# Fitting a Helical Minibinder to Flavodoxin

A protein surface that mixes exposed nonpolar side chains, open backbone and charged groups poses a chemical problem: a binder must cover the greasy parts without stripping the polar ones of their partners. This site on a Pseudomonadota flavodoxin, formed mainly by a helix and nearby loops, presented such a mixture.

Target sequence: MKIAIVFGSTTRYTEMVADKIASRPGFENADLIDVEDMNFASLTDYNLLIFGIPTWDYGEPPSSWQDVWDELDQFDFSGQLCAFYGLGDQSGYARWFVDAMGILHDKIAAKGAIVIGEWSTAGYQFDSDKALTKDKKNFVGLAIDDVNQQALTDERIARWCSHLNSLISATNKFERPDGKNKHCRDR

Starting binder: NTEEEIKKLKEELQKIIEKAKDEKQRELARENFYEIINNPDETDEDKIMYARQLLKIFPHLLQ

Nothing was measured in a laboratory: a model predicted each structure, and its rating of the interface decided each outcome. Every candidate was made from the best design so far, called the incumbent. Residues numbered up to 63 belong to the binder throughout, and all higher numbers belong to the target.

At the start, the binder's third helix lay against His163, Leu167 and Thr171 of the target helix and along the loop from Ile114 to Trp119. Its second helix reached Ala170, Lys173 and Phe174.

## The third helix and its approach loop

The first candidate combined Tyr50Trp, Lys56Leu and Leu62Arg, and it scored below the starting design. Trp50 kept a hydrogen bond to His163 and spread onto Gly117, Trp119 and Leu167. Leucine, however, could replace neither the salt bridge from Lys56 to Glu118 nor its hydrogen bond to the Val115 backbone, and Arg62 left Phe174. These losses may have outweighed the added packing.

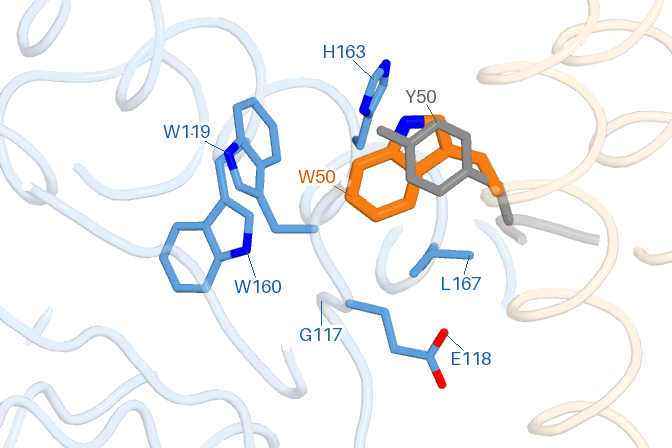
Tyr50Trp is shown near target Trp119, His163 and Leu167, with the old side chain gray, the new one orange and the target's residues blue. The close-ups each come from a single predicted structure, whose polar contacts are dashed; the description keeps to bonds found in a majority of the models.

Glu42Leu, Phe58Val and Leu61Met together were predicted to weaken binding. Glu42 had paired with Arg159 and hydrogen-bonded to His163, while Phe58 and Leu61 had rested against Phe174. The model could not place this binder reliably, so no new contacts explained the result.

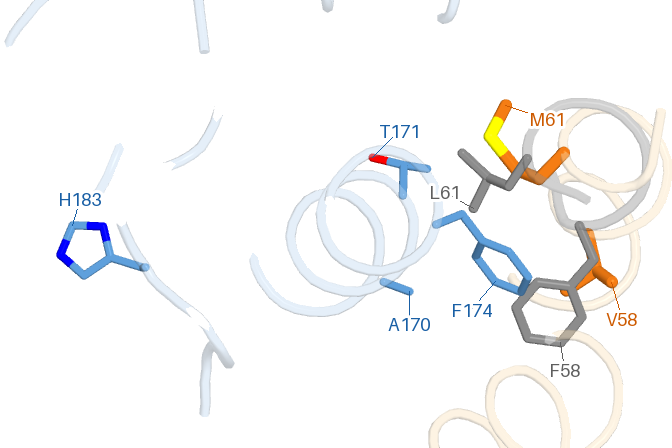
Leu61Met and Phe58Val are shown with target Ala170, Thr171 and Phe174.

A candidate carrying Gln25Thr, Tyr50Val and Lys56Arg scored above the starting design and became the incumbent. Thr25 settled against Phe174, which glutamine had only grazed. Val50 gave up tyrosine's hydrogen bond but fitted against both His163 and Leu167, and Arg56 preserved both polar links made by lysine. Elsewhere, Glu45 gained a hydrogen bond to Ser120. Better nonpolar fit with the charge pair intact was a plausible cause, although no edit was tested alone.

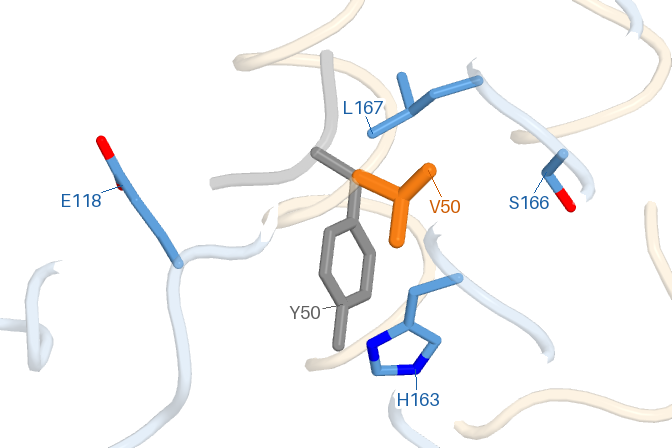
Tyr50Val is shown with target Glu118, His163, Ser166 and Leu167.

Met49Thr, Leu54Arg and Ile57Met, all in the third helix, scored far below the incumbent. Met49 had covered Glu118 through Ser120 and Asn138, Leu54 had touched Leu167, and Ile57 had lain against Ile116 and Thr171. No dependable arrangement emerged for the new complex. Putting a charge against Leu167 could have been costly, but this was only a chemical inference.

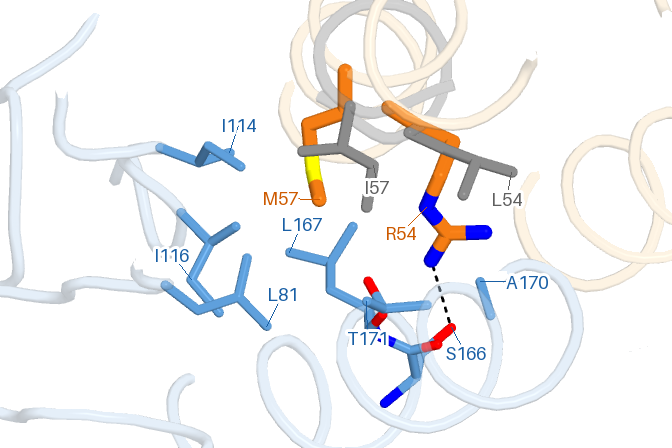
Ile57Met and Leu54Arg are shown with target Ile116, Leu167, Ala170 and Thr171.

Asp46Glu alone left predicted binding about the same, and the incumbent stood. Near the start of the third helix, either acid formed a salt bridge with Arg159 and a hydrogen bond with His163. A new backbone hydrogen bond between Asp41 and Arg159 brought no evident benefit.

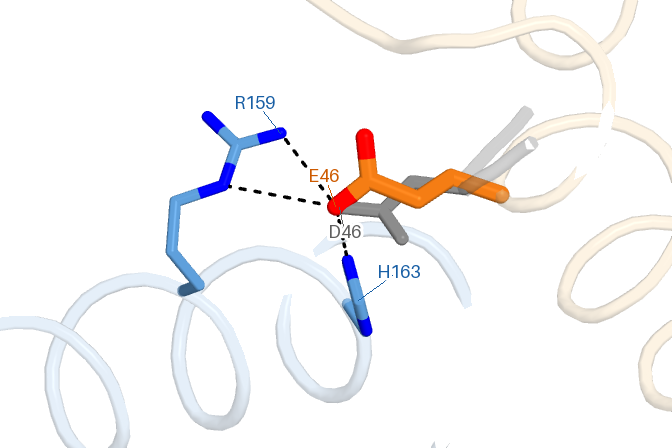
Asp46Glu is shown with target Arg159 and His163.

## The end of the target helix

Lys21Ser, Glu35Phe and Glu42Val were predicted to weaken binding greatly. Lys21, in a loop, had only brushed Glu175, but Glu35 in the second helix had paired with Lys173, and loop residue Glu42 had hydrogen-bonded to Ser162. None of the replacements held a lasting contact, and the links from Leu28 to Lys173 and from Glu45 to Ser120 also vanished. Nonpolar side chains seemed poorly suited to these polar edges.

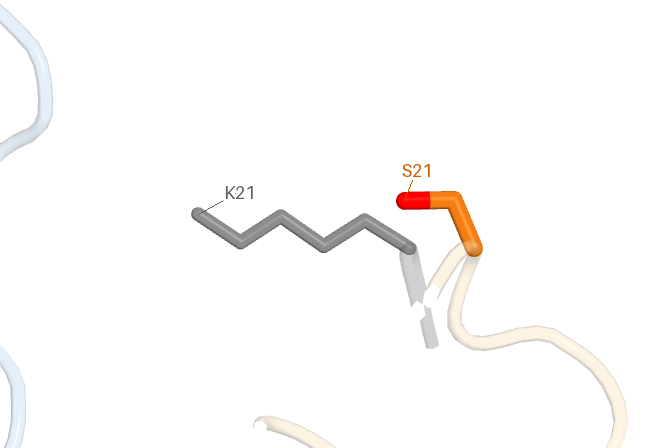
Lys21Ser is shown with the old binder laid onto the new pose and no target residue near enough to draw.

Ala29Leu, in the second helix, scored about level with the incumbent and was not kept. Leucine touched Phe174 as alanine had, while Phe58 and Leu62 lost contact with that ring. The added bulk apparently traded one source of packing for another.

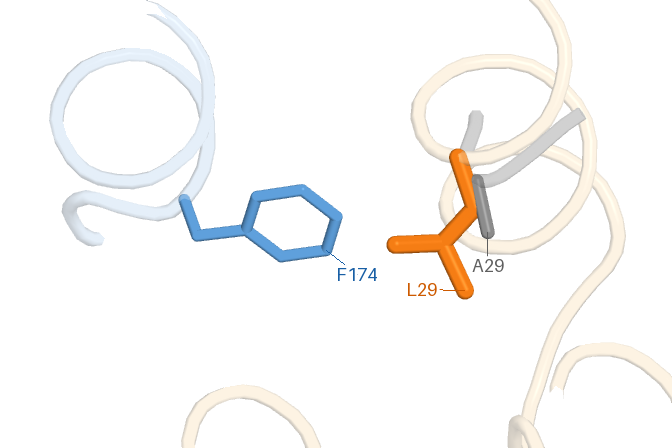
Ala29Leu is shown with target Phe174.

Leu54Met made no appreciable difference to predicted binding and was also set aside. Methionine stayed on Leu167 and extended to Ala170, suggesting that this position tolerated another flexible nonpolar side chain without profiting from its reach.

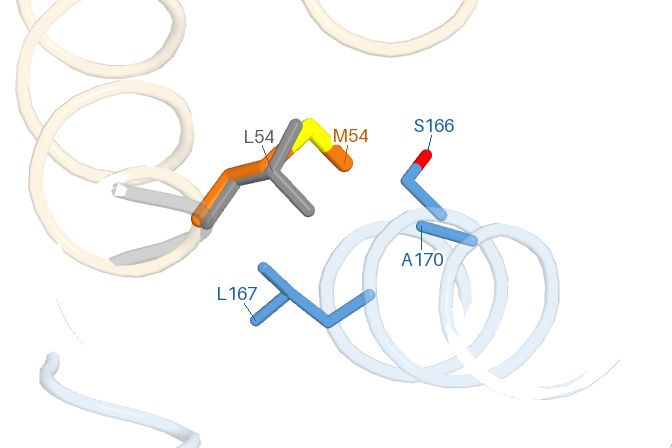
Leu54Met is shown with target Ser166, Leu167 and Ala170.

## The Glu118 loop and neighboring His163

Asp46Glu returned alongside Met49Ile and Gln53Asn, and the combination was predicted to strengthen binding. All three edits entered the incumbent. Glu46 kept its partners, and Ile49 retained Glu118, Ser120 and Asn138 while releasing Trp119. The shorter amide of Asn53 still hydrogen-bonded to the backbone of Gly117 and Glu118, but its packing shifted from Glu118 to Ile116. Because Asp46Glu had been neutral alone, the gain probably involved one or both of the other edits.

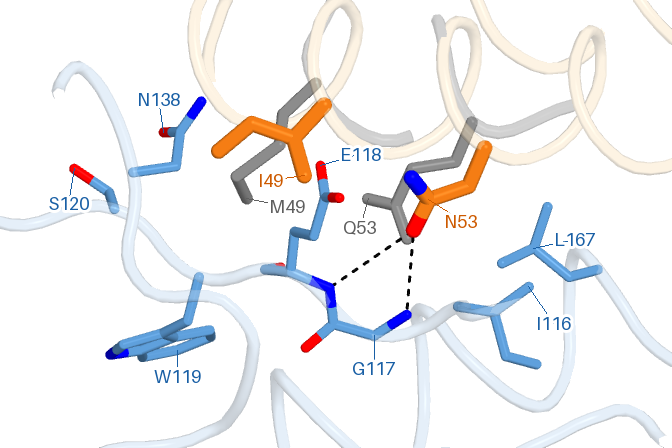
Gln53Asn and Met49Ile are shown with target Ile116 through Ser120, Asn138 and Leu167.

With Glu46Pro, Ile49Leu and Gln63Phe, the next candidate scored below the incumbent. Proline surrendered the salt bridge to Arg159 and the hydrogen bond to His163, and Asn53 lost its bond to the Glu118 backbone. Leu49 regained Trp119, while the terminal Phe63 merely skimmed Pro177. The extra nonpolar contact seemed too little to repay the polar losses.

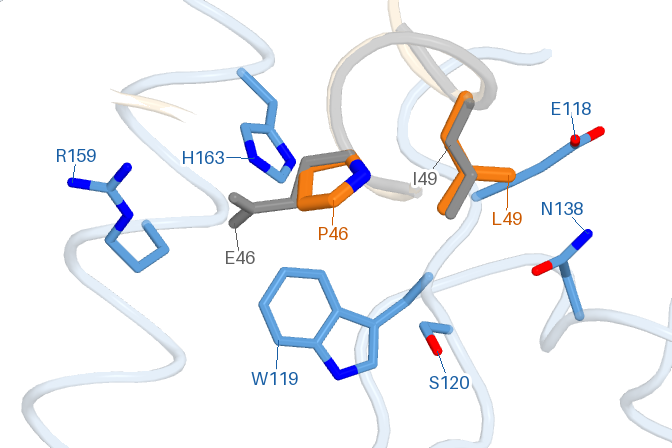
Ile49Leu and Glu46Pro are shown with target Trp119, Asn138, Arg159 and His163.

## Around Ala170 and Phe174

The single edit Asn32Thr, in the second helix, scored above the incumbent and was carried forward. Threonine remained against Ala170 but dropped asparagine's hydrogen bond to Lys173, so the contacts did not explain the gain. Its methyl group may simply have suited the small nonpolar alanine better.

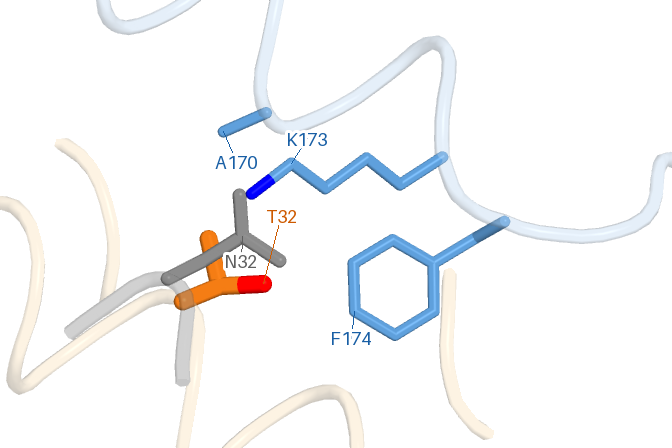
Asn32Thr is shown with target Ala170, Lys173 and Phe174.

Weaker binding was predicted for Glu5Gln, Ile49Gln and Phe58Leu. Neutralizing Glu5 in the first helix removed its salt bridge to Lys137. Gln49 hydrogen-bonded to Glu118 and Asn138 but no longer packed against Ser120 or Asn138, while Leu58 still met Phe174. New hydrogen bonds must first displace water, which may be why they failed to compensate.

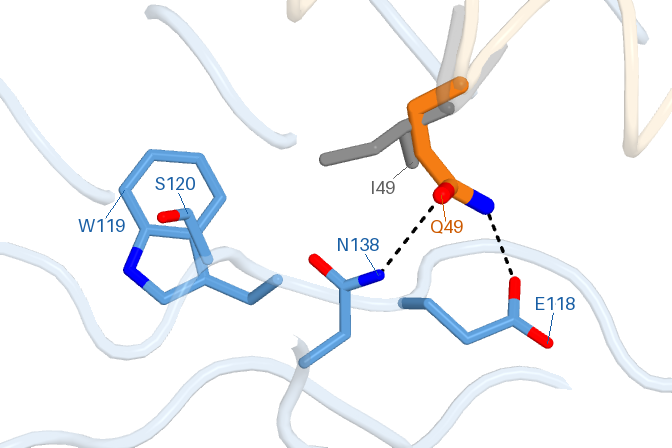
Ile49Gln is shown with target Glu118, Trp119, Ser120 and Asn138.

Leu28Ala, Glu35Gln and Leu54Phe together scored below the incumbent. Ala28 kept Phe174 but lost Lys173, and Gln35 reduced the salt bridge with that lysine to a hydrogen bond. Phe54 left Leu167 for Ala170 and Phe174. Further away, Arg56 lost its bond to the Val115 backbone, Asn53 gained one, and Arg52 came near the like-charged Lys137, suggesting that the third helix had shifted.

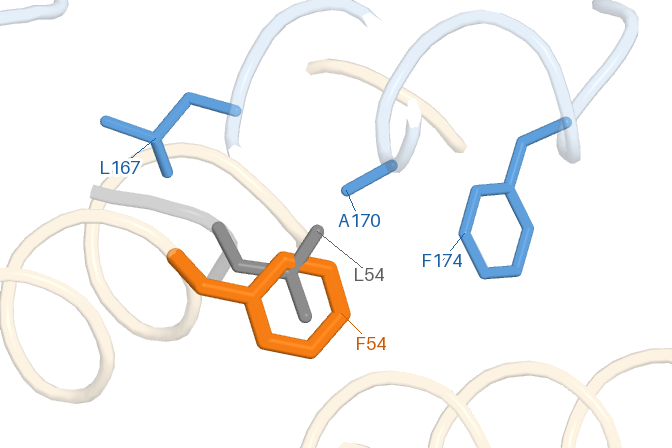
Leu54Phe is shown with target Leu167, Ala170 and Phe174.

## Between Ser120 and Leu167

Glu45Gly, Val50His and Arg56Ile were predicted to weaken binding by a large margin. Glycine abandoned Ser120 and may have loosened the third helix. His50 stayed on His163 and Leu167 and added a hydrogen bond to Ser166, but Ile56 forfeited both polar links to the target loop. New salt bridges from Arg52 to Glu118 and Asp135 did not rescue the candidate.

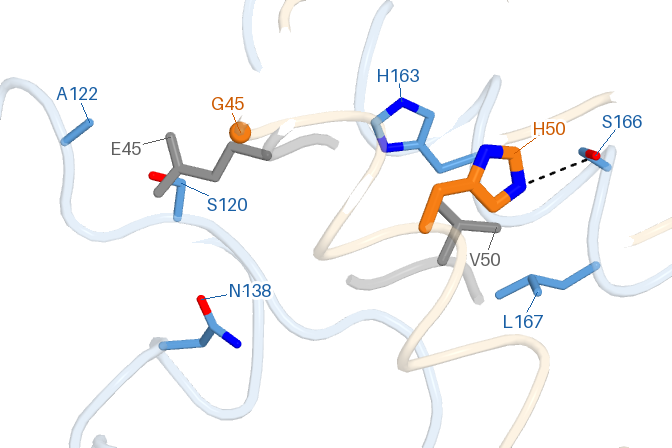
Val50His and Glu45Gly are shown with target Ser120, His163, Ser166 and Leu167.

A candidate with Ala29Met, Glu45Asp and Val50Ile scored below the incumbent. Met29 and Ile50 kept their predecessors' partners, but the shorter Asp45 no longer held Ser120. Leu61 lost Thr171, and Leu62 lost Phe174, as it had with Ala29Leu. Reduced reach at position 45 and crowding at position 29 were both possible causes.

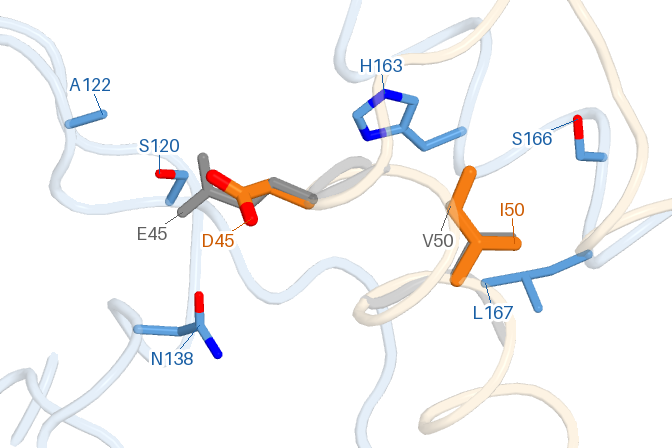
Val50Ile and Glu45Asp are shown with target Ser120, His163, Ser166 and Leu167.

## The whole interface

The best design was the incumbent established by Asn32Thr, which also carried Gln25Thr, Asp46Glu, Met49Ile, Tyr50Val, Gln53Asn and Lys56Arg. It scored far above the start, and its interface was predicted with confidence.

Final binder: NTEEEIKKLKEELQKIIEKAKDEKTRELARETFYEIINNPDETDEEKIIVARNLLRIFPHLLQ

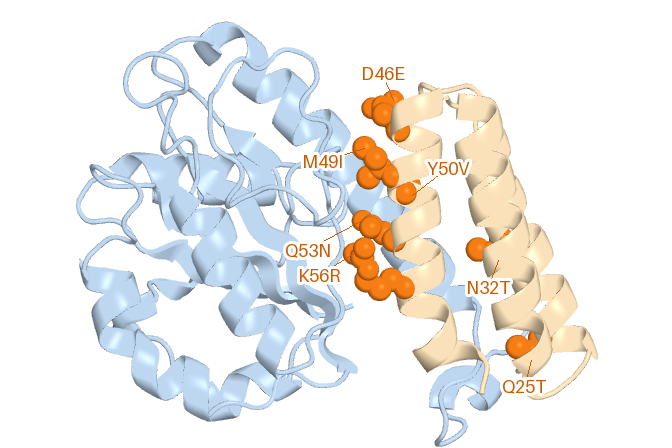
The final complex is shown with the target pale blue, the binder pale orange and the side chains that differ from the start as orange spheres.

The predictions favored a compact aliphatic center: Ile49 against the Glu118 loop, Val50 against His163 and Leu167, and Leu54 and Ile57 around Leu167. Thr32, the only gain isolated by a single edit, covered Ala170. Thr25, Leu28, Ala29, Phe58, Leu61 and Leu62 surrounded Phe174, where enlarging position 29 brought no benefit.

Around this center, the predictions favored matched polar groups. Asn53 and Arg56 bonded to the target's loop backbone, with the arginine also pairing with Glu118. Glutamates at positions 5, 35 and 45 met Lys137, Lys173 and Ser120, respectively, and either acid at position 46 served Arg159. The changes to avoid, inferred from grouped edits, were removing those charges, making position 49 polar, enlarging Val50, and placing a charged or aromatic side chain at position 54.